# Recognition of a DUF736 protein by a helical minibinder

The target is a DUF736 domain-containing protein from Alphaproteobacteria. Its binding site spans strands and adjoining loops rich in arginine, and the binder is a helical protein of 67 residues.

Target sequence: MIRLGTFTRTTNGFFGQITTFLMEDDLSILPIEDPATENTPDYRVLRGLEDDAIQVGCAWARQGERIGLWLAVMIDDPLFARPLRARLLPDRDEHDTFHLVWNRPRTPS

Starting binder sequence: MREYYEKMTAMELFDELVAAADPRSKADRKAQDELFNKYGVHEMLEEGPSEELRQILIDLAEIFLDR

This is the structural model for those sequences.
Amino acid sequence: MIRLGTFTRTTNGFFGQITTFLMEDDLSILPIEDPATENTPDYRVLRGLEDDAIQVGCAWARQGERIGLWLAVMIDDPLFARPLRARLLPDRDEHDTFHLVWNRPRTPS
Amino acid sequence: MREYYEKMTAMELFDELVAAADPRSKADRKAQDELFNKYGVHEMLEEGPSEELRQILIDLAEIFLDR
């Protein structure tokens, strides 16, 4: 499990940075209003700030009994061999702190 | 197909289950969450992958991925 970044939950969404060995970017995870269908994602994921922000992914709300709200996050780019799928998990102690975590997918051989 | 799932790790099975439910519907995600909670999947993931967890996730994969 690799930690990609730390996010703060606000009334307007989740805000933080994604940091890998090769990159660091601001991300915003904003609620989608007026979903078109039942299968519409619950959040859009934006890279960059304000007027320069572009959508790079989406997220779906999930609910655990003890951990509470967490997000299934998907980020995609033409340079990725497959979409990046990560989990935004609540911090154990700090109410509004969330951690974006990632596991490398493996195929059976 | 169970033979295919038998080759996967617990984390791979969990990630596939989540990914498959995401685009389908809120009802599908809720149903999956209820089963994850019933079997303590999140708590078992925190303790680290185990053969018990992997067998639970194989059973869930047959329910959710083969339909």

The target's strands present Trp60 and Trp70 along with Arg62, Arg85 and Arg87. Its loops contribute Glu38 to Thr40, Gly64 to Ile67, and a stretch around Arg106. All structures and binding effects described here are inferred by computation rather than measured.

Each round mutates the parent sequence, the best design so far. Mutations are carried forward only when they improve predicted binding.

## Round 1: D22G

Binder Asp22, in helix 2, rests against target Trp60 and forms salt bridges with Arg62 and Arg85. In silico, D22G should raise affinity for the target, and the variant becomes the parent sequence.

Glycine keeps only a backbone hydrogen bond to target Trp60, while binder Ser25 gains one to target Asn39. The salt bridges may not have repaid the cost of stripping water from a carboxylate beside an aromatic ring.

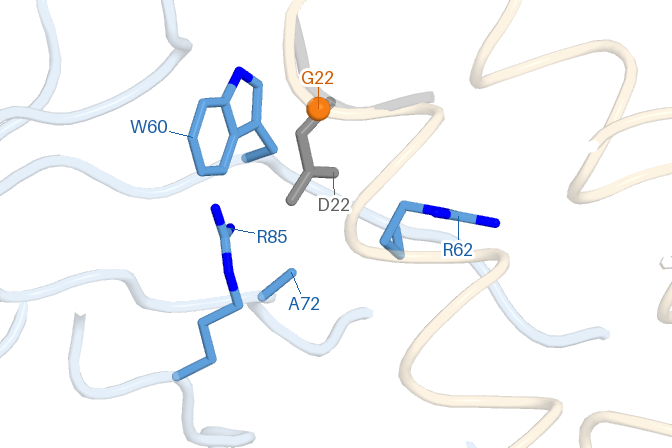
D22G, with the old side chain in gray, the new residue in orange, and target Trp60, Arg62, Ala72 and Arg85 in blue. The close-ups each come from a single predicted structure, whose polar contacts are dashed; the text counts only contacts that most of the models share.

## Round 2: D33Y

Binder Asp33, in helix 3, pairs with target Arg62 and hydrogen-bonds to the backbone of Gln63. In the D33Y variant, the binder's predicted hold on the target is far weaker.

No reliable bound arrangement emerges. A bulky, neutral ring probably cannot replace a short carboxylate that engages a charge and the backbone together.

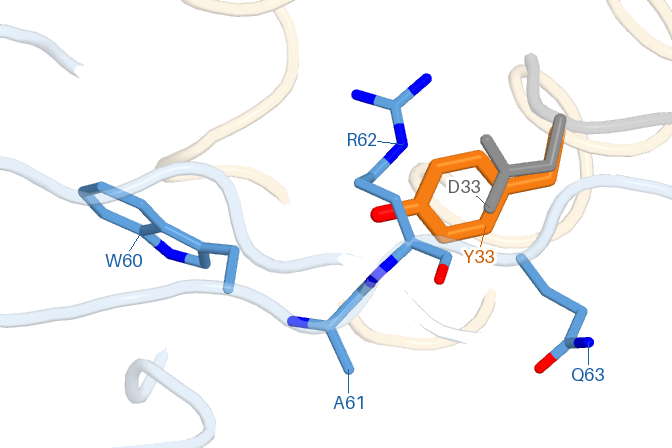
D33Y overlaid on the parent pose, beside target Trp60, Arg62 and Gln63.

## Round 3: L45D

Binder Leu45, in helix 4, lies against target Ile67 and Trp70. The computed effect of L45D is reduced target engagement relative to the parent sequence.

The binder shifts, and the aspartate trades those nonpolar contacts for a backbone hydrogen bond with target Arg87. This hydrophobic patch seems poorly suited to a charge.

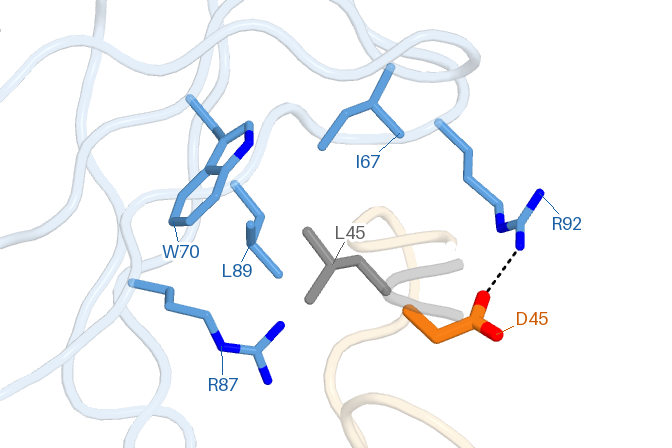
L45D with target Ile67, Trp70, Arg87 and Leu89.

## Round 4: N37R

Binder Asn37, in helix 3, contacts target Gly64 and Glu65 and hydrogen-bonds to the backbone of Gln63 and Glu65. Under N37R, binding is predicted to be much worse.

Arginine still touches target Glu65, but loses the hydrogen bonds and forms no salt bridge. The short amide likely matches the spacing of this backbone in a way the longer side chain cannot.

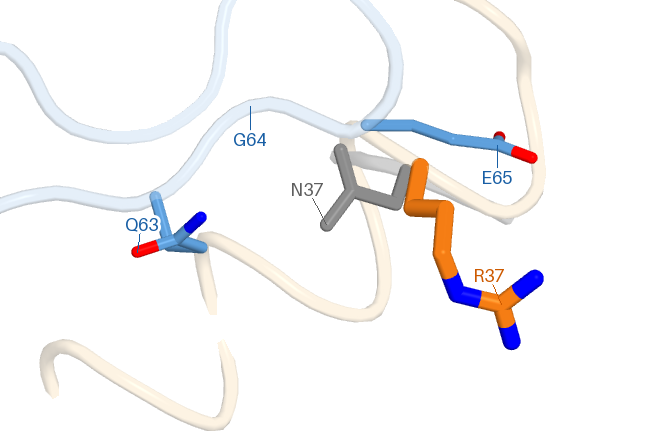
N37R with target Gln63, Gly64 and Glu65.

## Round 5: Y4E

Binder Tyr4, in helix 1, only grazes target Arg106 and Pro108. In silico, Y4E should leave affinity about the same.

Glutamate brushes target Arg106 without forming a salt bridge, which suggests that the position is too peripheral to matter much.

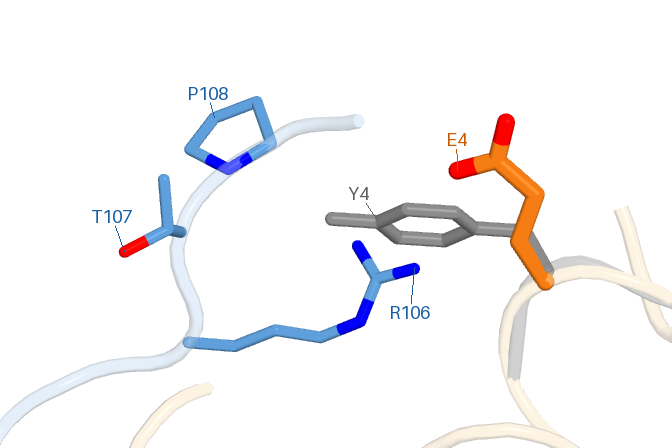
Y4E with target Arg106, Thr107 and Pro108.

## Round 6: P23H

Binder Pro23, at the end of helix 2, makes glancing contact with target Asn39 and Trp60. In the P23H variant, the modelled hold on the target is essentially unchanged.

Histidine merely skims target Arg85. Elsewhere, added packing, such as binder Phe14 against target Arg87, may offset the loss of polar contacts.

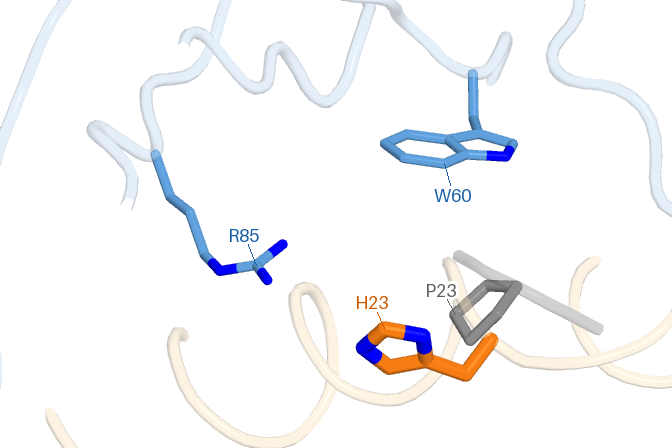
P23H with target Trp60 and Arg85.

## Round 7: K26Y/D33T

Binder Lys26 shares a main-chain hydrogen bond with target Glu38, while binder Asp33 holds target Arg62 and Gln63. The predicted effect of K26Y/D33T is sharply reduced engagement relative to the parent sequence.

The variant cannot be placed on the target with confidence. Loss of the carboxylate at position 33 would fit round 2, but K26Y may also contribute.

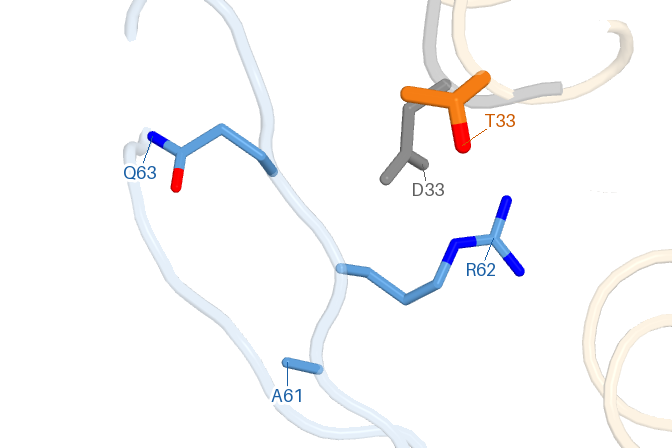
D33T overlaid on the parent pose, beside target Ala61, Arg62 and Gln63.

## Round 8: F14L

Binder Phe14, in helix 2, leans on target Trp70. Under F14L, binding is expected to be worse.

Leucine makes no lasting contact with the target. Hydrophobicity alone appears insufficient here, and reaching the tryptophan probably takes the length and broad face of a ring.

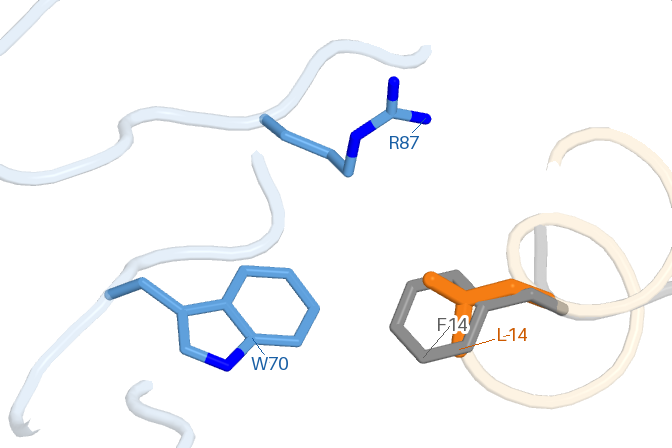
F14L with target Trp70 and Arg87.

## Round 9: A21K/E43D

Binder Ala21, in helix 2, lightly touches target Arg62, and binder Glu43, in helix 4, lies along target Arg66 in a salt bridge. In silico, A21K/E43D should lower affinity greatly.

Aspartate keeps the salt bridge, lysine finds no steady partner, and the binder shifts, losing the hydrogen bond from its Gly22 to target Trp60. A long cation near target Arg62 is a plausible cause, although this round cannot separate the mutations.

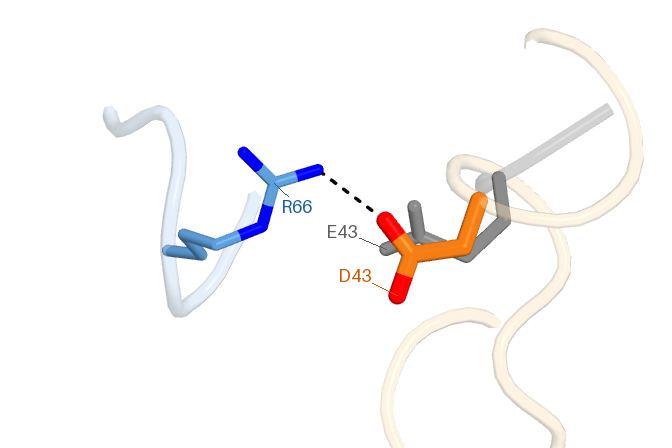
E43D beside target Arg66, with the parent binder overlaid on the new pose.

## Round 10: A19E/E43Q

Binder Ala19, in helix 2, contacts target Arg85, and binder Glu43 pairs with target Arg66. In the A19E/E43Q variant, the predicted hold on the target is about the same.

The new glutamate forms a salt bridge with target Arg85, while glutamine stays against target Arg66 without one. The gain and loss may cancel, or each may be worth little.

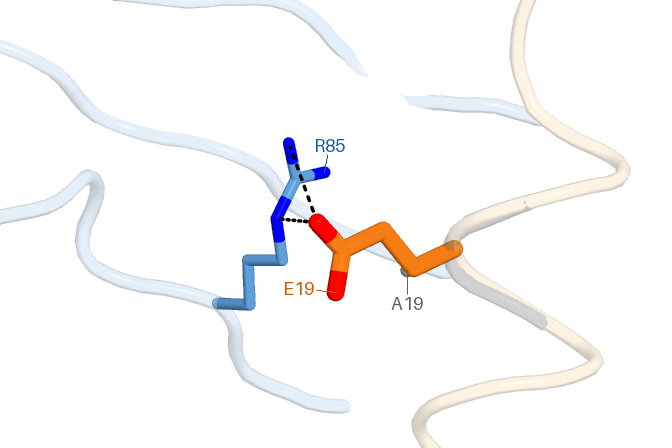
A19E with target Arg85.

## Round 11: G22Y/E43D

Binder Gly22 makes only a backbone hydrogen bond to target Trp60, and binder Glu43 again starts paired with target Arg66. With G22Y/E43D, computed engagement is comparable to that of the parent sequence.

Tyrosine keeps the hydrogen bond and settles against target Trp60, Ala72 and Met74, while aspartate retains the salt bridge. Position 22 evidently has room, so charge is likelier than bulk to have handicapped the original aspartate. The tolerance of E43D here also points toward A21K as the liability in round 9.

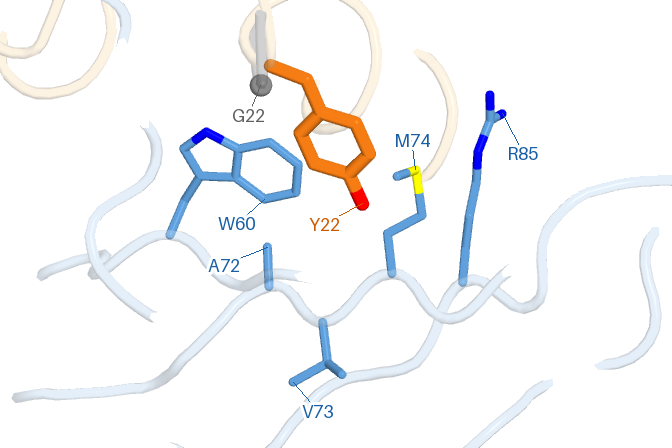
G22Y with target Trp60, Ala72, Met74 and Arg85.

## Round 12: E47K

Binder Glu47, in helix 4, also forms a salt bridge with target Arg66. Under E47K, predicted binding is largely unaffected.

Lysine has no persistent target contact, and binder Glu43 loses its salt bridge as well. Ion pairs with this loop arginine seem to add little, perhaps because water competes for them.

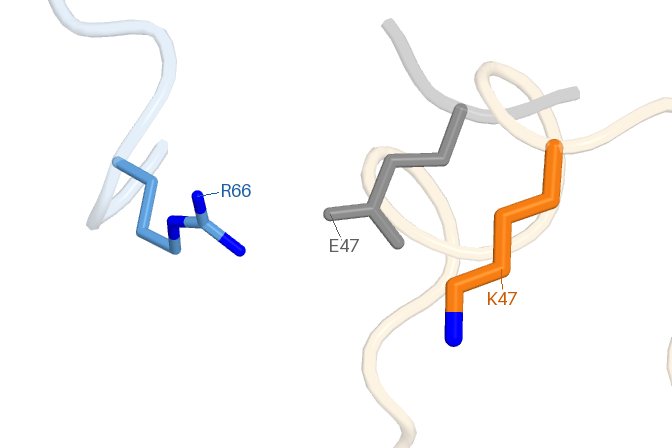
E47K with target Arg66.

## Round 13: H42Y

Binder His42, in helix 4, sits against target Gly64 and Trp70 and hydrogen-bonds to the latter. In silico, H42Y should not appreciably alter affinity.

Tyrosine preserves these contacts and also reaches target Ile67, although salt bridges lapse elsewhere. Either polar aromatic ring appears able to fill the role.

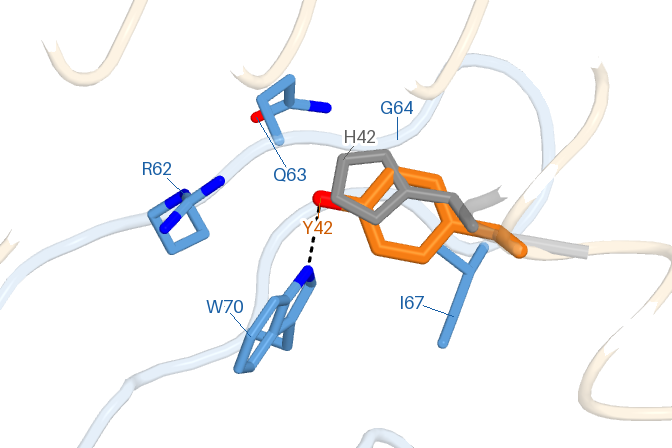
H42Y with target Gly64, Ile67 and Trp70.

## Round 14: G22N/P23A

Binder Gly22 has its backbone hydrogen bond to target Trp60, and binder Pro23 just reaches target Asn39 and Trp60. In the G22N/P23A variant, the predicted hold on the target is stronger, and both mutations enter the parent sequence.

Asparagine gives up the backbone bond but lies against target Trp60 and hydrogen-bonds to Arg62. Alanine makes a backbone hydrogen bond to target Asn39. The amide may recover aspartate-like contacts without the cost of burying a charge, and removing proline may free the backbone. Neither mutation can be credited alone.

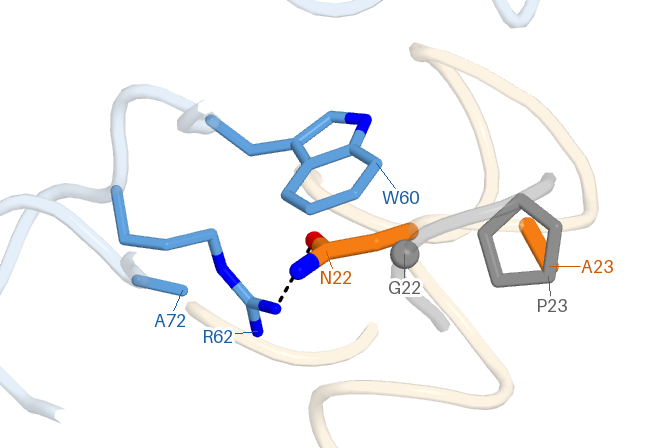
G22N/P23A with target Trp60, Arg62 and Ala72.

## Round 15: V18D

Binder Val18, in helix 2, nestles against target Arg62 and Trp70. The computed effect of V18D is greatly reduced engagement relative to the new parent sequence.

Aspartate forms a salt bridge with target Arg62, but both it and binder Phe14 lose contact with target Trp70. The ion pair apparently cannot compensate for the disrupted nonpolar packing.

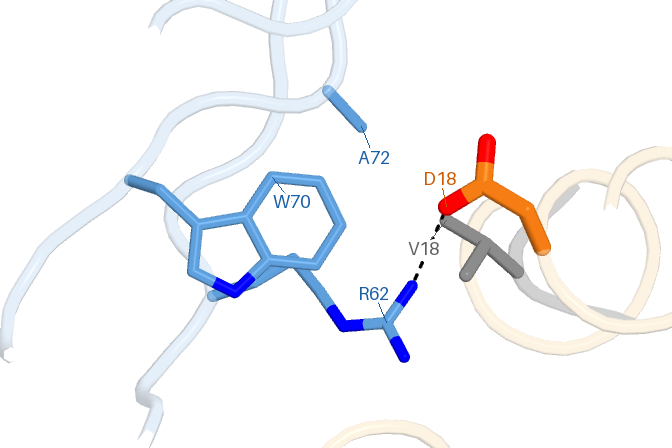
V18D with target Arg62, Trp70 and Ala72.

## Round 16: S25Y

Binder Ser25, in the loop between helices 2 and 3, touches target Glu38. Under S25Y, binding is predicted to be far worse.

No dependable pose is found, so contacts cannot explain the result. A large ring might crowd the target loop or distort the binder's own turn.

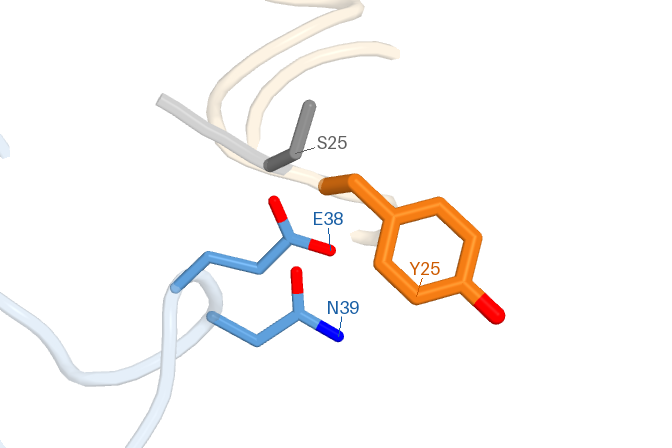
S25Y with target Glu38 and Asn39.

## Round 17: D33Y

In the current parent sequence, binder Asp33 still engages target Arg62 and the backbone of Gln63. In silico, D33Y should lower affinity steeply here too.

Again the complex has no well-defined pose. The hydrogen bond from binder Asn22 to target Arg62 does not appear to make the aspartate dispensable.

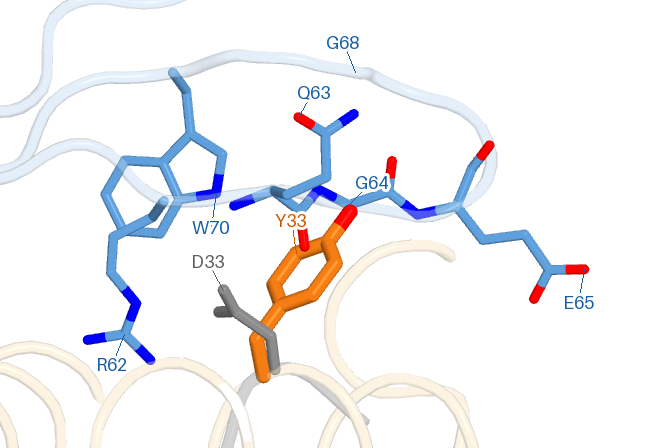
D33Y overlaid on the parent pose, beside target Arg62 to Glu65 and Trp70.

## Round 18: F36D

Binder Phe36, in helix 3, has only marginal contact with target Arg62. In the F36D variant, the modelled hold on the target is much weaker.

No convincing bound structure results, which so slight a contact hardly explains. The phenylalanine may instead support the binder's own fold, where a buried charge would be disruptive.

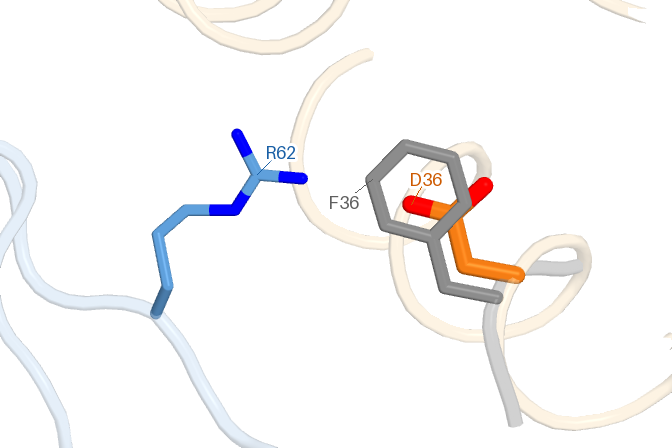
F36D overlaid on the parent pose, beside target Arg62.

## Round 19: V18I

V18I adds a methylene group to binder Val18, which abuts target Arg62 and Trp70. Its predicted effect is reduced engagement relative to the parent sequence.

Isoleucine keeps contact with target Trp70 but not Arg62, and binder His42 loses its hydrogen bond to that tryptophan. Together with V18D, this suggests a snug site that selects for shape as well as nonpolar character.

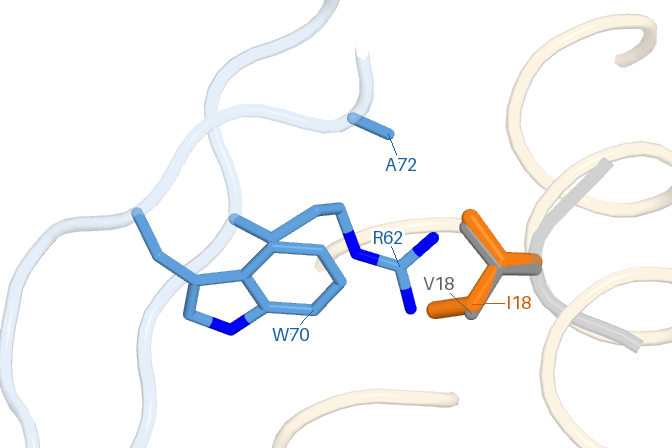
V18I with target Arg62, Trp70 and Ala72.

## What the target wants from a binder

The best design is that of round 14. It differs from the start by D22N/P23A, reached by way of D22G, and is predicted to bind far better.

Final binder sequence: MREYYEKMTAMELFDELVAAANARSKADRKAQDELFNKYGVHEMLEEGPSEELRQILIDLAEIFLDR

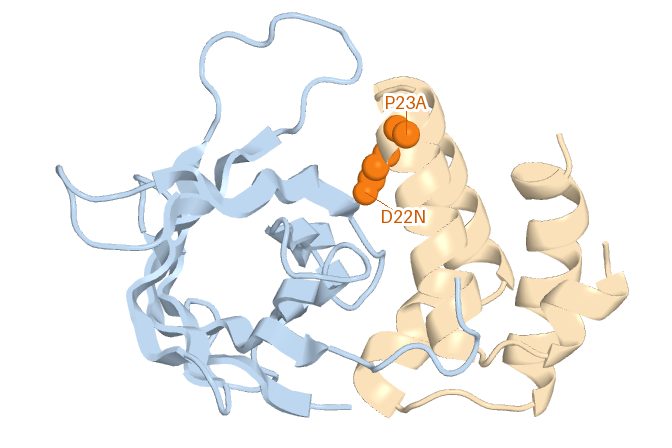
The final complex, with the target in pale blue, the binder in pale orange, and the side chains changed by D22N/P23A as orange spheres.

The predictions favor a close-fitting cluster around target Trp70. On the binder, this means an aromatic ring at position 14, valine at 18, a hydrophobic side chain at 45, and histidine or tyrosine at 42. Along target Arg62 to Glu65, they favor short polar groups that reach the backbone, as binder Asp33 and Asn37 do. Beside target Trp60, they prefer a neutral residue at binder position 22, with the best result from asparagine accompanied by alanine at 23.

The predictions also favor keeping binder Phe36, a small residue at 25, and probably a small one at 21. They disfavor carboxylates at 18, 36 and 45, and bulky replacements at 33 and 37, while charge changes at 4, 19, 43 and 47 appear to be tolerated. Despite its many arginines, this target is predicted to reward fitted packing and well-placed hydrogen bonds more than added negative charge.